The target is a cupin type-2 domain-containing protein from Actinomycetes.

Target sequence: MPIIRPHEAQQFAAHGSTFASYVSPRRGAKELCAWKLTVPAGQMGIAHRPSNEEVLLVLDGSLSVSLDGVVEEARAGAVIVVPAGSEVKVDGGATDSSAWVTTTPGLQATTVDGAVLSPPWAQ

Starting nanobody, numbered sequentially along its chain: QWQLVESGGGLVQAGGSLRLSCTASGFTVSKAEVGWYRQTAGNEREWVAFIIGSGRINYADSVKGRFTISRDNAKNTVYLQMNSLKPEDTAVYYCAALIWGEGRQSWGQGTPVTVSS

A model of the two together, with the target as the first chain:
Amino acid sequence: MPIIRPHEAQQFAAHGSTFASYVSPRRGAKELCAWKLTVPAGQMGIAHRPSNEEVLLVLDGSLSVSLDGVVEEARAGAVIVVPAGSEVKVDGGATDSSAWVTTTPGLQATTVDGAVLSPPWAQ
Amino acid sequence: QWQLVESGGGLVQAGGSLRLSCTASGFTVSKAEVGWYRQTAGNEREWVAFIIGSGRINYADSVKGRFTISRDNAKNTVYLQMNSLKPEDTAVYYCAALIWGEGRQSWGQGTPVTVSS
Repeated sequence: MPIIRPHEAQQFAAHGSTFASYVSPRRGAKELCAWKLTVPAGQMGIAHRPSNEEVLLVLDGSLSVSLDGVVEEARAGAVIVVPAGSEVKVDGGATDSSAWVTTTPGLQATTVDGAVLSPPWAQ
Repeated sequence: QWQLVESGGGLVQAGGSLRLSCTASGFTVSKAEVGWYRQTAGNEREWVAFIIGSGRINYADSVKGRFTISRDNAKNTVYLQMNSLKPEDTAVYYCAALIWGEGRQSWGQGTPVTVSS
């Protein structure tokens, strides 16, 4: 039965944030990946370029999103669309925040120093 | 298999210093994101600092200027130098390693740090 409960998500921690992976190829998905991102208040993210388009729905709190150099606040209910190849940085706002993230399989991230990484929560 | 072993915790008076070590086996620390986290009873783990494969470093605001993370590739070890310690730094300190492209993350057992006033 393809209902994934929160305690069944695989938890990862990176650069101060947590990534609860619900949907990924390792978990049997074929066409989509999805995870819950939790960002503590004021936590700085890492700038990167995703290989695949990503959609983030802010669930709680707010995020400060830099997309190709343009910084905007996204509050709960907002949807952020990150085109493949765009430079994105997601920072925490004034309170702890969370977002639901969806993308396609095979996601890689390129950091500003040129390293190509495969996020384990999307594999 | 990946293993991480923390050491260097203990009891120290406020204003003092400790150096924590996180030694890895089964993987190379220079190819991983290695982070330090801390936890007090009844609370979630709080991020403290990280170092990634390229050497890029960042710190939580609460420790910036007091703590320094570093890496010794020859010893496959990541350190956390903690200076000007405060009672609020009292916690169990954990290191965690994430190797990008792997489907798992490894945590150490934790090393307790107590800062008395």

All structures here are generated by a model, and every effect on binding is predicted from them rather than measured.

What does the mutation G103->A do in the binder's CDR3?

Prediction: It is predicted to be neutral, and the starting design is retained. G103 hydrogen-bonds to target R26 through its backbone. Alanine could in principle do the same, but the mutant's pose is too uncertain to confirm this.

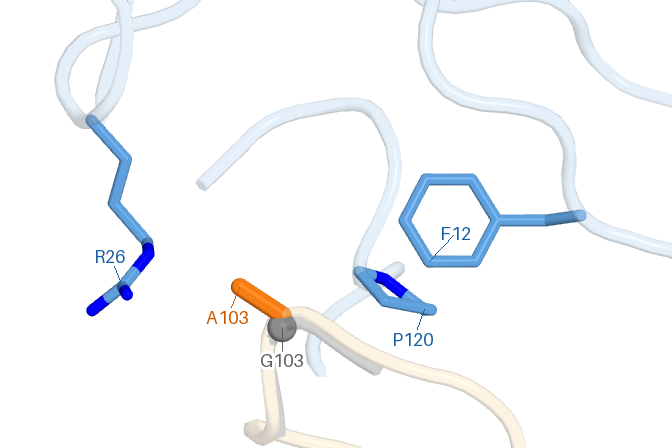
G103->A, with the old residue in gray, the new one in orange, and target F12, R26 and P120 in blue. Here and below, any dashes link polar atoms that lie close in one sampled model; the discussion ignores those that don't recur across predictions.

How does Q105->M, also in CDR3, compare with the starting design?

Prediction: The mutant ranks lower. Q105 rests against target F12 and A13 and hydrogen-bonds to the A13 backbone. Methionine has a similar length but lacks the amide, so losing that bond is a plausible cause, although the mutant cannot be placed reliably.

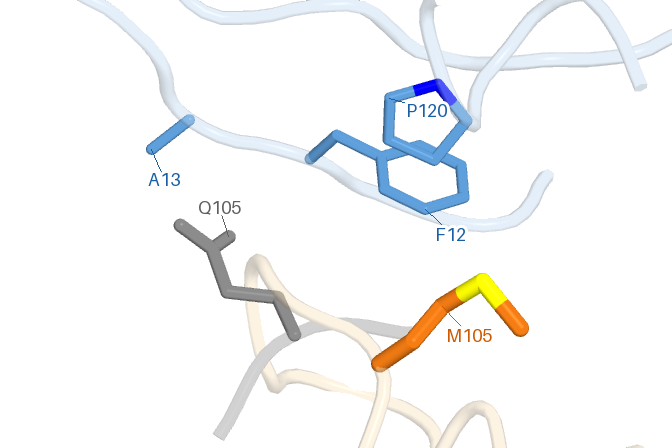
Q105->M beside target F12, A13 and P120.

What follows from W100->L in CDR3?

Prediction: Predicted affinity decreases. W100 lies against target H15, L117, P119 and W121. The new contacts are uncertain, but leucine probably covers less of this largely nonpolar patch than the broad indole ring does.

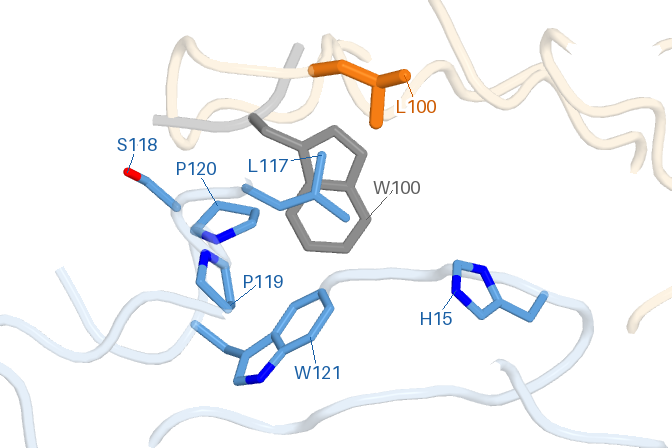
W100->L with target H15 and the stretch from L117 to W121.

What happens with S54->G/G101->S, in CDR2 and CDR3 respectively?

Prediction: There is a large predicted gain, and this mutant becomes the best design so far. S54 only grazes target D113, and G54 has no stable contact. Binder position 101 brushes target S118 both before and after.

These contacts do not explain the gain. Nearby, the backbone of binder E102 acquires a hydrogen bond to target R26, while binder R104 comes close to that same positive residue. Exchanging glycines and serines may alter the loops' preferred shapes, but neither mutation can be credited alone.

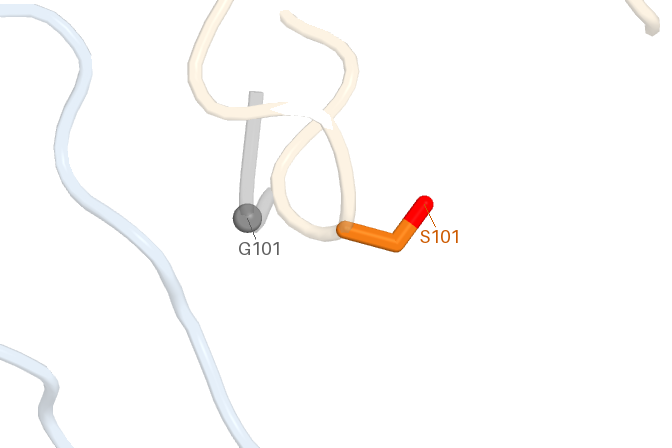
G101->S, with the old binder laid onto the new pose and no target residue near enough to draw.

On this new background, what is the effect of G103->P/R104->Y in CDR3?

Prediction: The pair is predicted to be strongly deleterious. G103 has its backbone bond to target R26, with R104 close by, and the mutant has no dependable pose. Tyrosine removes a pairing of like charges, but its bulk or proline's rigid backbone may distort the loop.

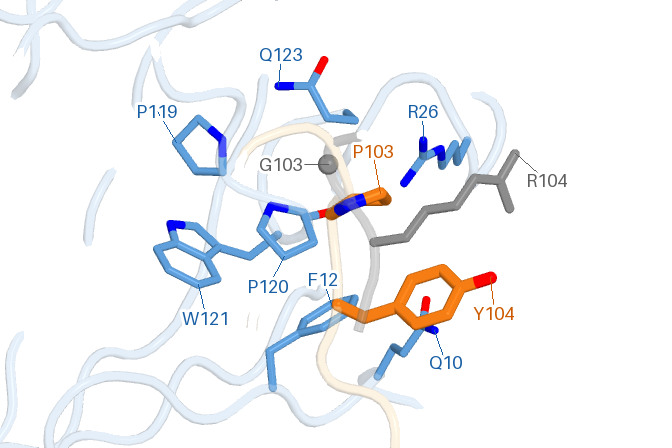
G103->P/R104->Y overlaid on the earlier pose, near target F12, R26 and P120.

How does the binder respond to Q105->D in CDR3?

Prediction: By the model, it is much less likely to bind. Q105 contacts target F12 and bonds to the backbone of target A13. Aspartate is shorter, is charged and cannot donate a side-chain hydrogen bond. Its placement is unresolved, but together with methionine it suggests that glutamine's amide matters here.

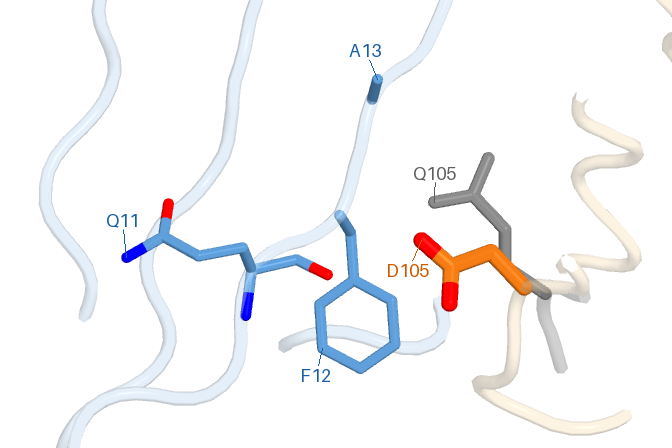
Q105->D overlaid on the earlier pose, with target Q11, F12 and A13.

Where does G53->Y, in CDR2, rank?

Prediction: It ranks higher and is carried forward. Neither glycine nor tyrosine holds a steady target contact in this comparison. However, binder I52 now meets target I46, and binder R56 bonds to the backbone of target G45. The benefit may therefore be indirect, through a repositioning of CDR2.

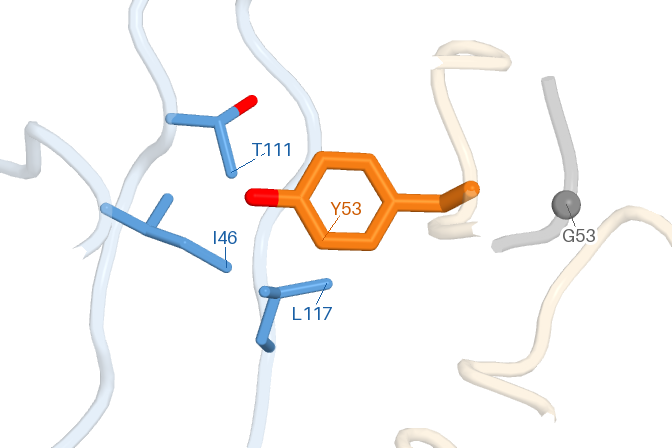
G53->Y with target I46, T111 and L117.

What comes of R56->E/L98->V, which changes both CDR2 and CDR3?

Prediction: Predicted affinity increases, making this the best design so far. E56 gives up arginine's bond to target G45. Where L98 touches target A14, P120 and W121, the smaller V98 touches only P120.

Those losses do not account for an improvement, and the two effects cannot be separated. The loops may settle differently, since in this design binder Y53 lies against target A115 and L117, and binder W100 shares a backbone-to-backbone hydrogen bond with target S118.

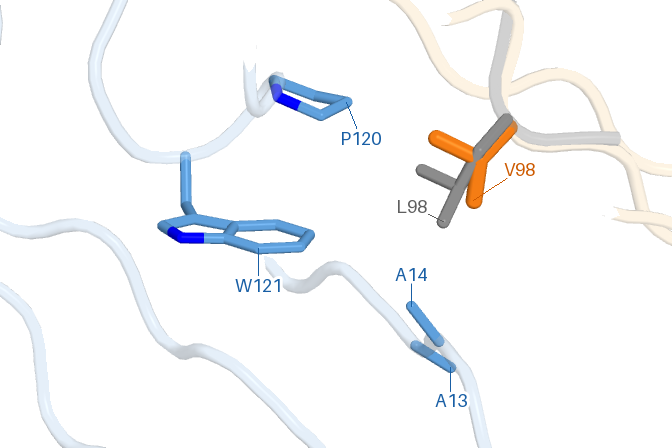
L98->V with target A13, A14, P120 and W121.

How does F50->Q/R104->L, again in CDR2 and CDR3, fare?

Prediction: It ranks far below the best design so far. F50 leans on target H15, and R104 lies against target R26 despite their shared charge. No reliable pose emerges for the mutant. Losing the aromatic ring, the long arginine side chain or both could be responsible.

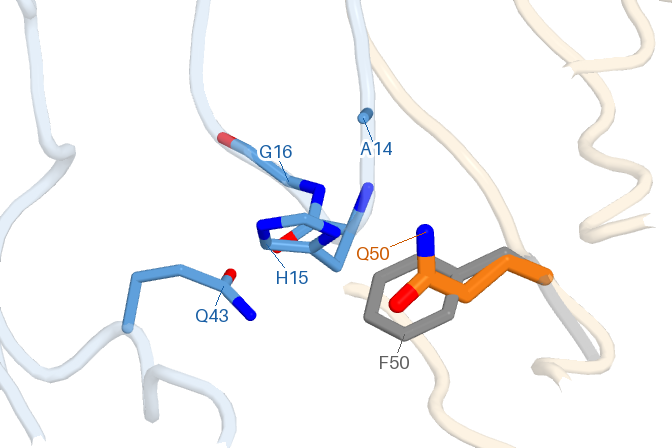
F50->Q overlaid on the earlier pose, with target A14, H15, G16 and Q43.

What does I52->T/N58->K do within CDR2?

Prediction: The result is a large predicted loss. Threonine loses the contact of I52 with target I46, while binder position 58 has no lasting contact either way. Binder Y53 also leaves target A115 and L117. New contacts, from binder W100 to target A14 and H15 and from binder Q105 to target P120, do not compensate. Weaker hydrophobic packing by CDR2 is a likely cause, though lysine may contribute.

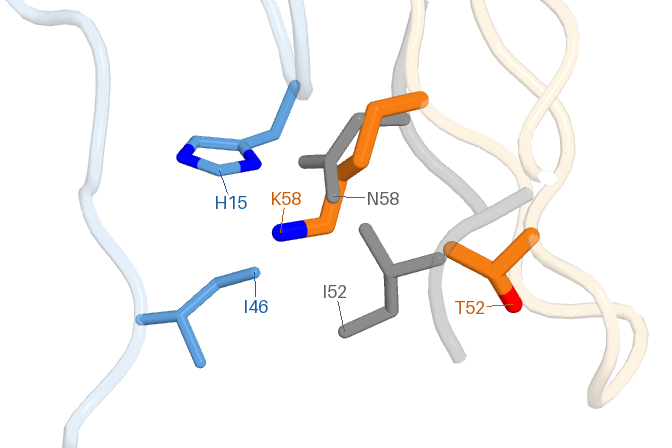
I52->T/N58->K with target H15 and I46.

What is expected of E33->W/Q105->P, in CDR1 and CDR3?

Prediction: Predicted affinity decreases sharply. E33 sits against target A14 and H15, hydrogen-bonding to both the backbone and the side chain of H15, while Q105 bonds to target A13. The mutant's arrangement is uncertain, but tryptophan cannot mimic a carboxylate and proline has no donor, so both polar anchors are probably lost.

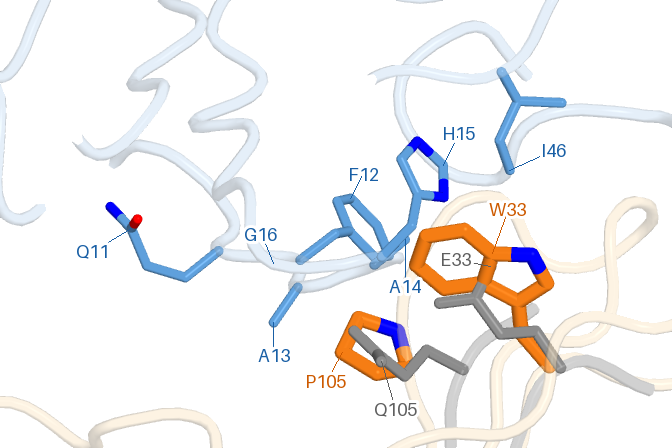
E33->W/Q105->P overlaid on the earlier pose, with target Q11 through G16 and I46.

How does V98->D/G103->S in CDR3 affect the design?

Prediction: This mutant ranks much lower. V98 touches target P120, and G103 bonds to target R26. Without a trustworthy new pose, the cause is open: aspartate may bury a charge beside the proline ring, or serine may disfavor a turn that glycine allows.

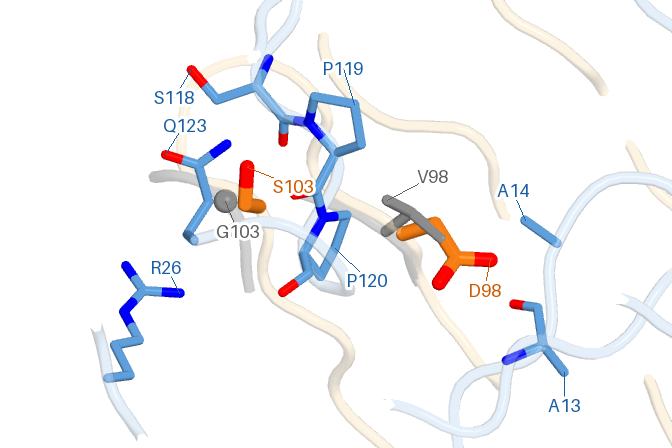
V98->D/G103->S overlaid on the earlier pose, near target A14, R26 and P120.

What is the consequence of R104->K in CDR3?

Prediction: The mutation is predicted to be deleterious. Lysine, like arginine, rests against target R26 and brings a positive charge near it, so the contacts do not explain the difference. One possibility is that arginine's flat guanidinium group stacks against another arginine better than lysine's tip can.

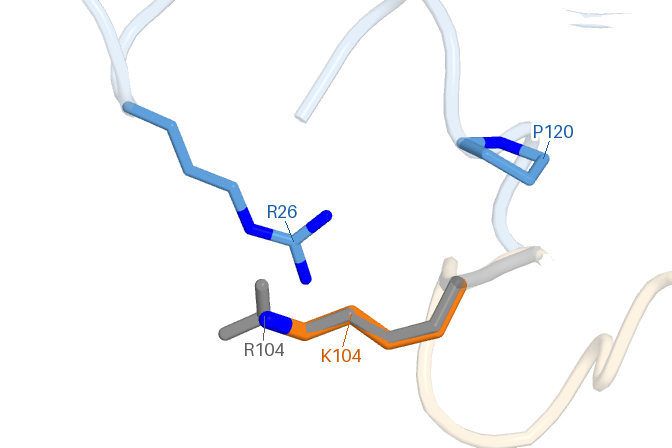
R104->K beside target R26 and P120.

What happens when neighboring CDR3 residues change in E102->Q/G103->I?

Prediction: The model makes binding far less likely. Both original residues hydrogen-bond to target R26 through their backbones, and the mutant's contacts cannot be assigned. Such bonds depend on loop shape, which branched isoleucine may disturb. Removing a negative charge near R26 could also matter.

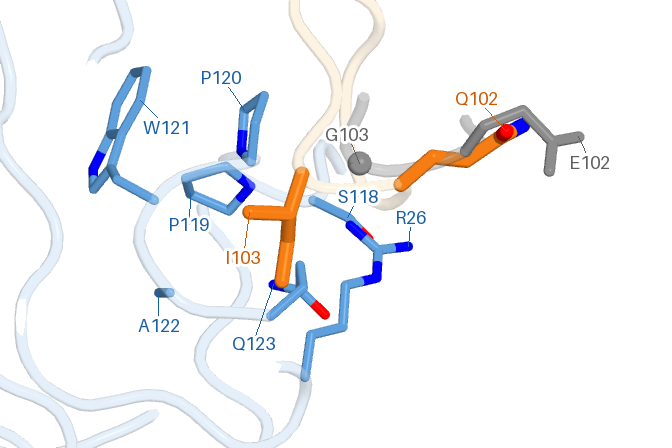
E102->Q/G103->I overlaid on the earlier pose, with target R26 and S118 through Q123.

Where does I52->R/G103->N, in CDR2 and CDR3, stand?

Prediction: It brings a large predicted loss. I52 ordinarily meets target I46, and G103 bonds to target R26, but the mutant is not placed with confidence. A long, charged arginine seems poorly suited to the nonpolar I46 contact, though its effect cannot be separated from that of asparagine.

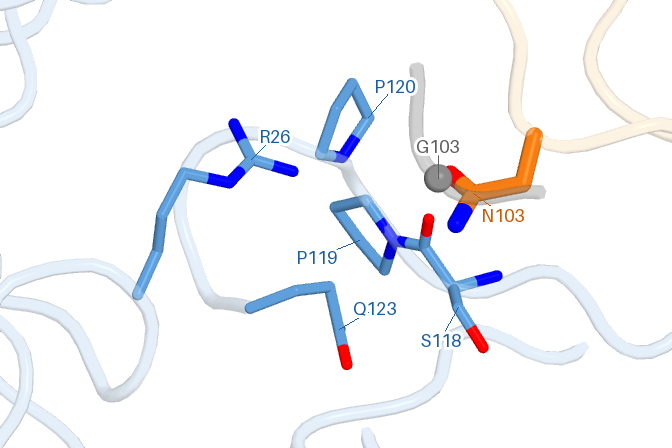
G103->N with target R26, S118, P119, P120 and Q123.

What does V98->W/W100->Y do to the fit of CDR3?

Prediction: The combination is predicted to be highly deleterious. W98 reaches well beyond valine's contact with target P120, touching target A14 and L117 through W121 and bonding to the S118 backbone. Y100 keeps the L117 contact and the backbone bond to S118, but loses target P119, P120 and W121.

Elsewhere, binder Y53 loses target L117, and binder E102 loses its bond to target R26. The bulky W98 may displace its neighbors, so extensive contact at one position need not improve the whole interface.

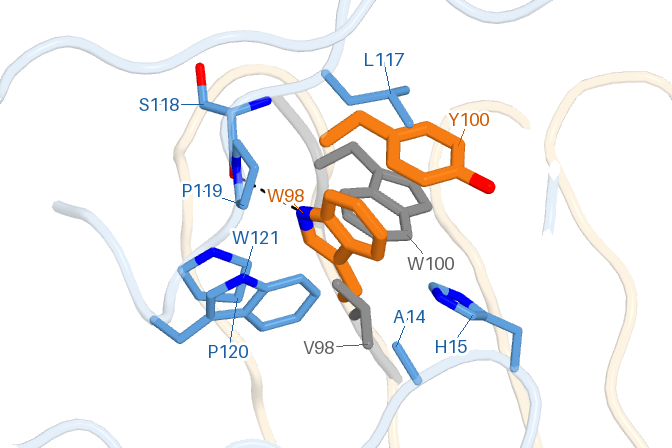
V98->W/W100->Y with target A14, H15 and L117 through W121.

How does the single CDR2 mutation F50->N compare?

Prediction: It ranks far lower. Phenylalanine presses against target H15, whereas asparagine scarcely reaches it. Binder W100 picks up a contact with H15 without making good the loss. This suggests a need for a substantial nonpolar face at position 50, consistent with the earlier mutant containing glutamine there.

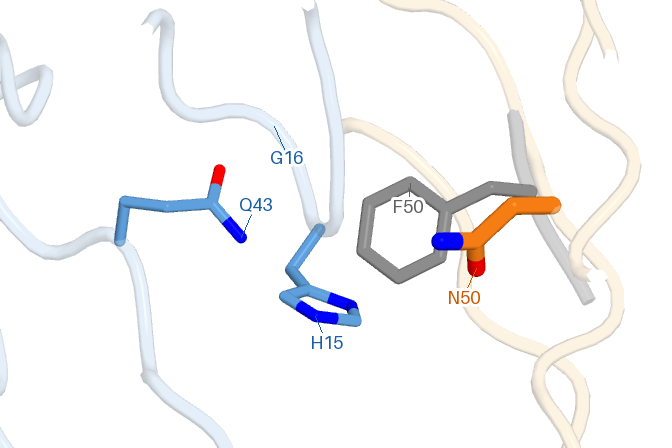
F50->N with target H15, G16 and Q43.

What follows from Y53->P in CDR2?

Prediction: Predicted affinity falls steeply. Y53 covers target A115 and L117, while proline makes no persistent contact. Binder I52 also loses target I46, and at target R26 the bond from binder E102 and the packing of binder R104 disappear. Proline may both remove a packing surface and bend CDR2 enough to shift the binder.

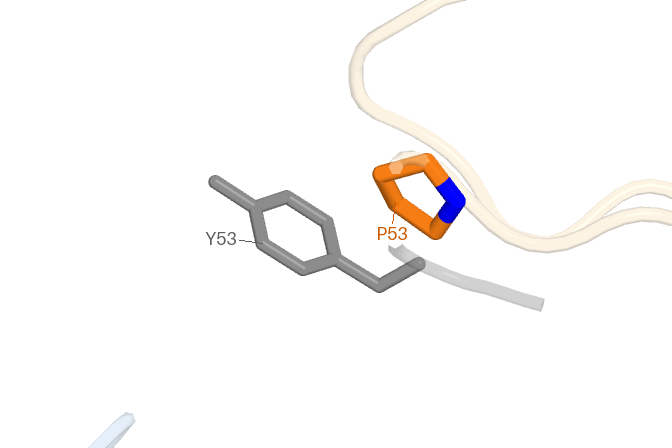
Y53->P, with the old binder laid onto the new pose and no target residue near enough to draw.

What is the effect of the aromatic exchanges F50->W/W100->F, in CDR2 and CDR3?

Prediction: The mutant is much less likely to bind, by the model. F50 contacts target H15, while W100 spans target L117, P119, P120 and W121 and bonds to S118 through its backbone. The new pose is uncertain. Tryptophan may crowd the first site, or phenylalanine may underfill the second, so keeping both residues aromatic appears insufficient.

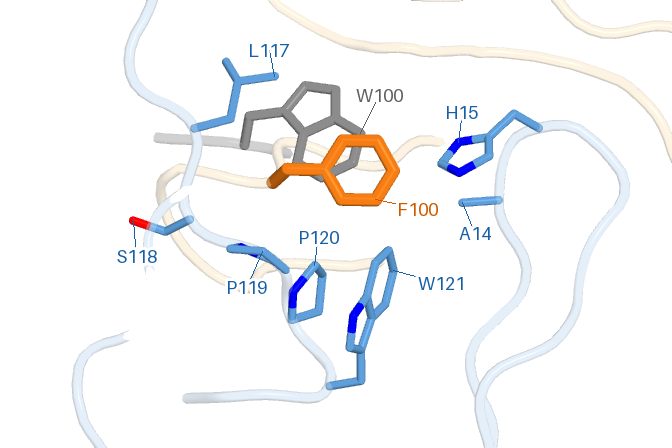
W100->F overlaid on the earlier pose, with target A14, H15 and L117 through W121.

The best design overall carries G53->Y/S54->G/R56->E/L98->V/G101->S. It ranks far higher than the start, and its interface is predicted with confidence.

Final sequence: QWQLVESGGGLVQAGGSLRLSCTASGFTVSKAEVGWYRQTAGNEREWVAFIIYGGEINYADSVKGRFTISRDNAKNTVYLQMNSLKPEDTAVYYCAAVIWSEGRQSWGQGTPVTVSS

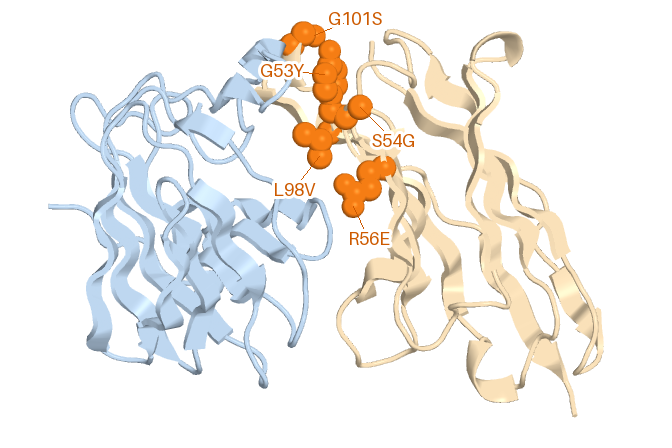
The final complex, with the target in pale blue, the binder in pale orange and side chains that differ from the start as orange spheres.

The predictions favor a binder that holds the target's F12 to G16 segment with both hydrogen bonds and aromatic packing. On the binder, this means a carboxylate at E33, a long amide at Q105 and a phenyl ring at F50, supported by the untested framework residues Y37, W47 and W107. The target's L117 to W121 stretch appears best served by a broad tryptophan at binder position 100 beside a small nonpolar residue at 98. In CDR2, the favored residues are hydrophobic I52 against target I46 and aromatic Y53 against target A115 and L117.

At target R26, the predictions favor backbone bonds from binder E102 and G103, with arginine rather than lysine at 104. Binder G54 and S101 are favored as a pair, despite little direct contact. Alanine at 103 is neutral in the starting design, while larger residues there appear only in double mutants, all with large predicted losses. The changes to avoid, by the model, are prolines in the contacting loops, polar or charged residues at the nonpolar contacts, replacement of the hydrogen-bonding side chains, and reshuffling of aromatic bulk among binder positions 50, 98 and 100.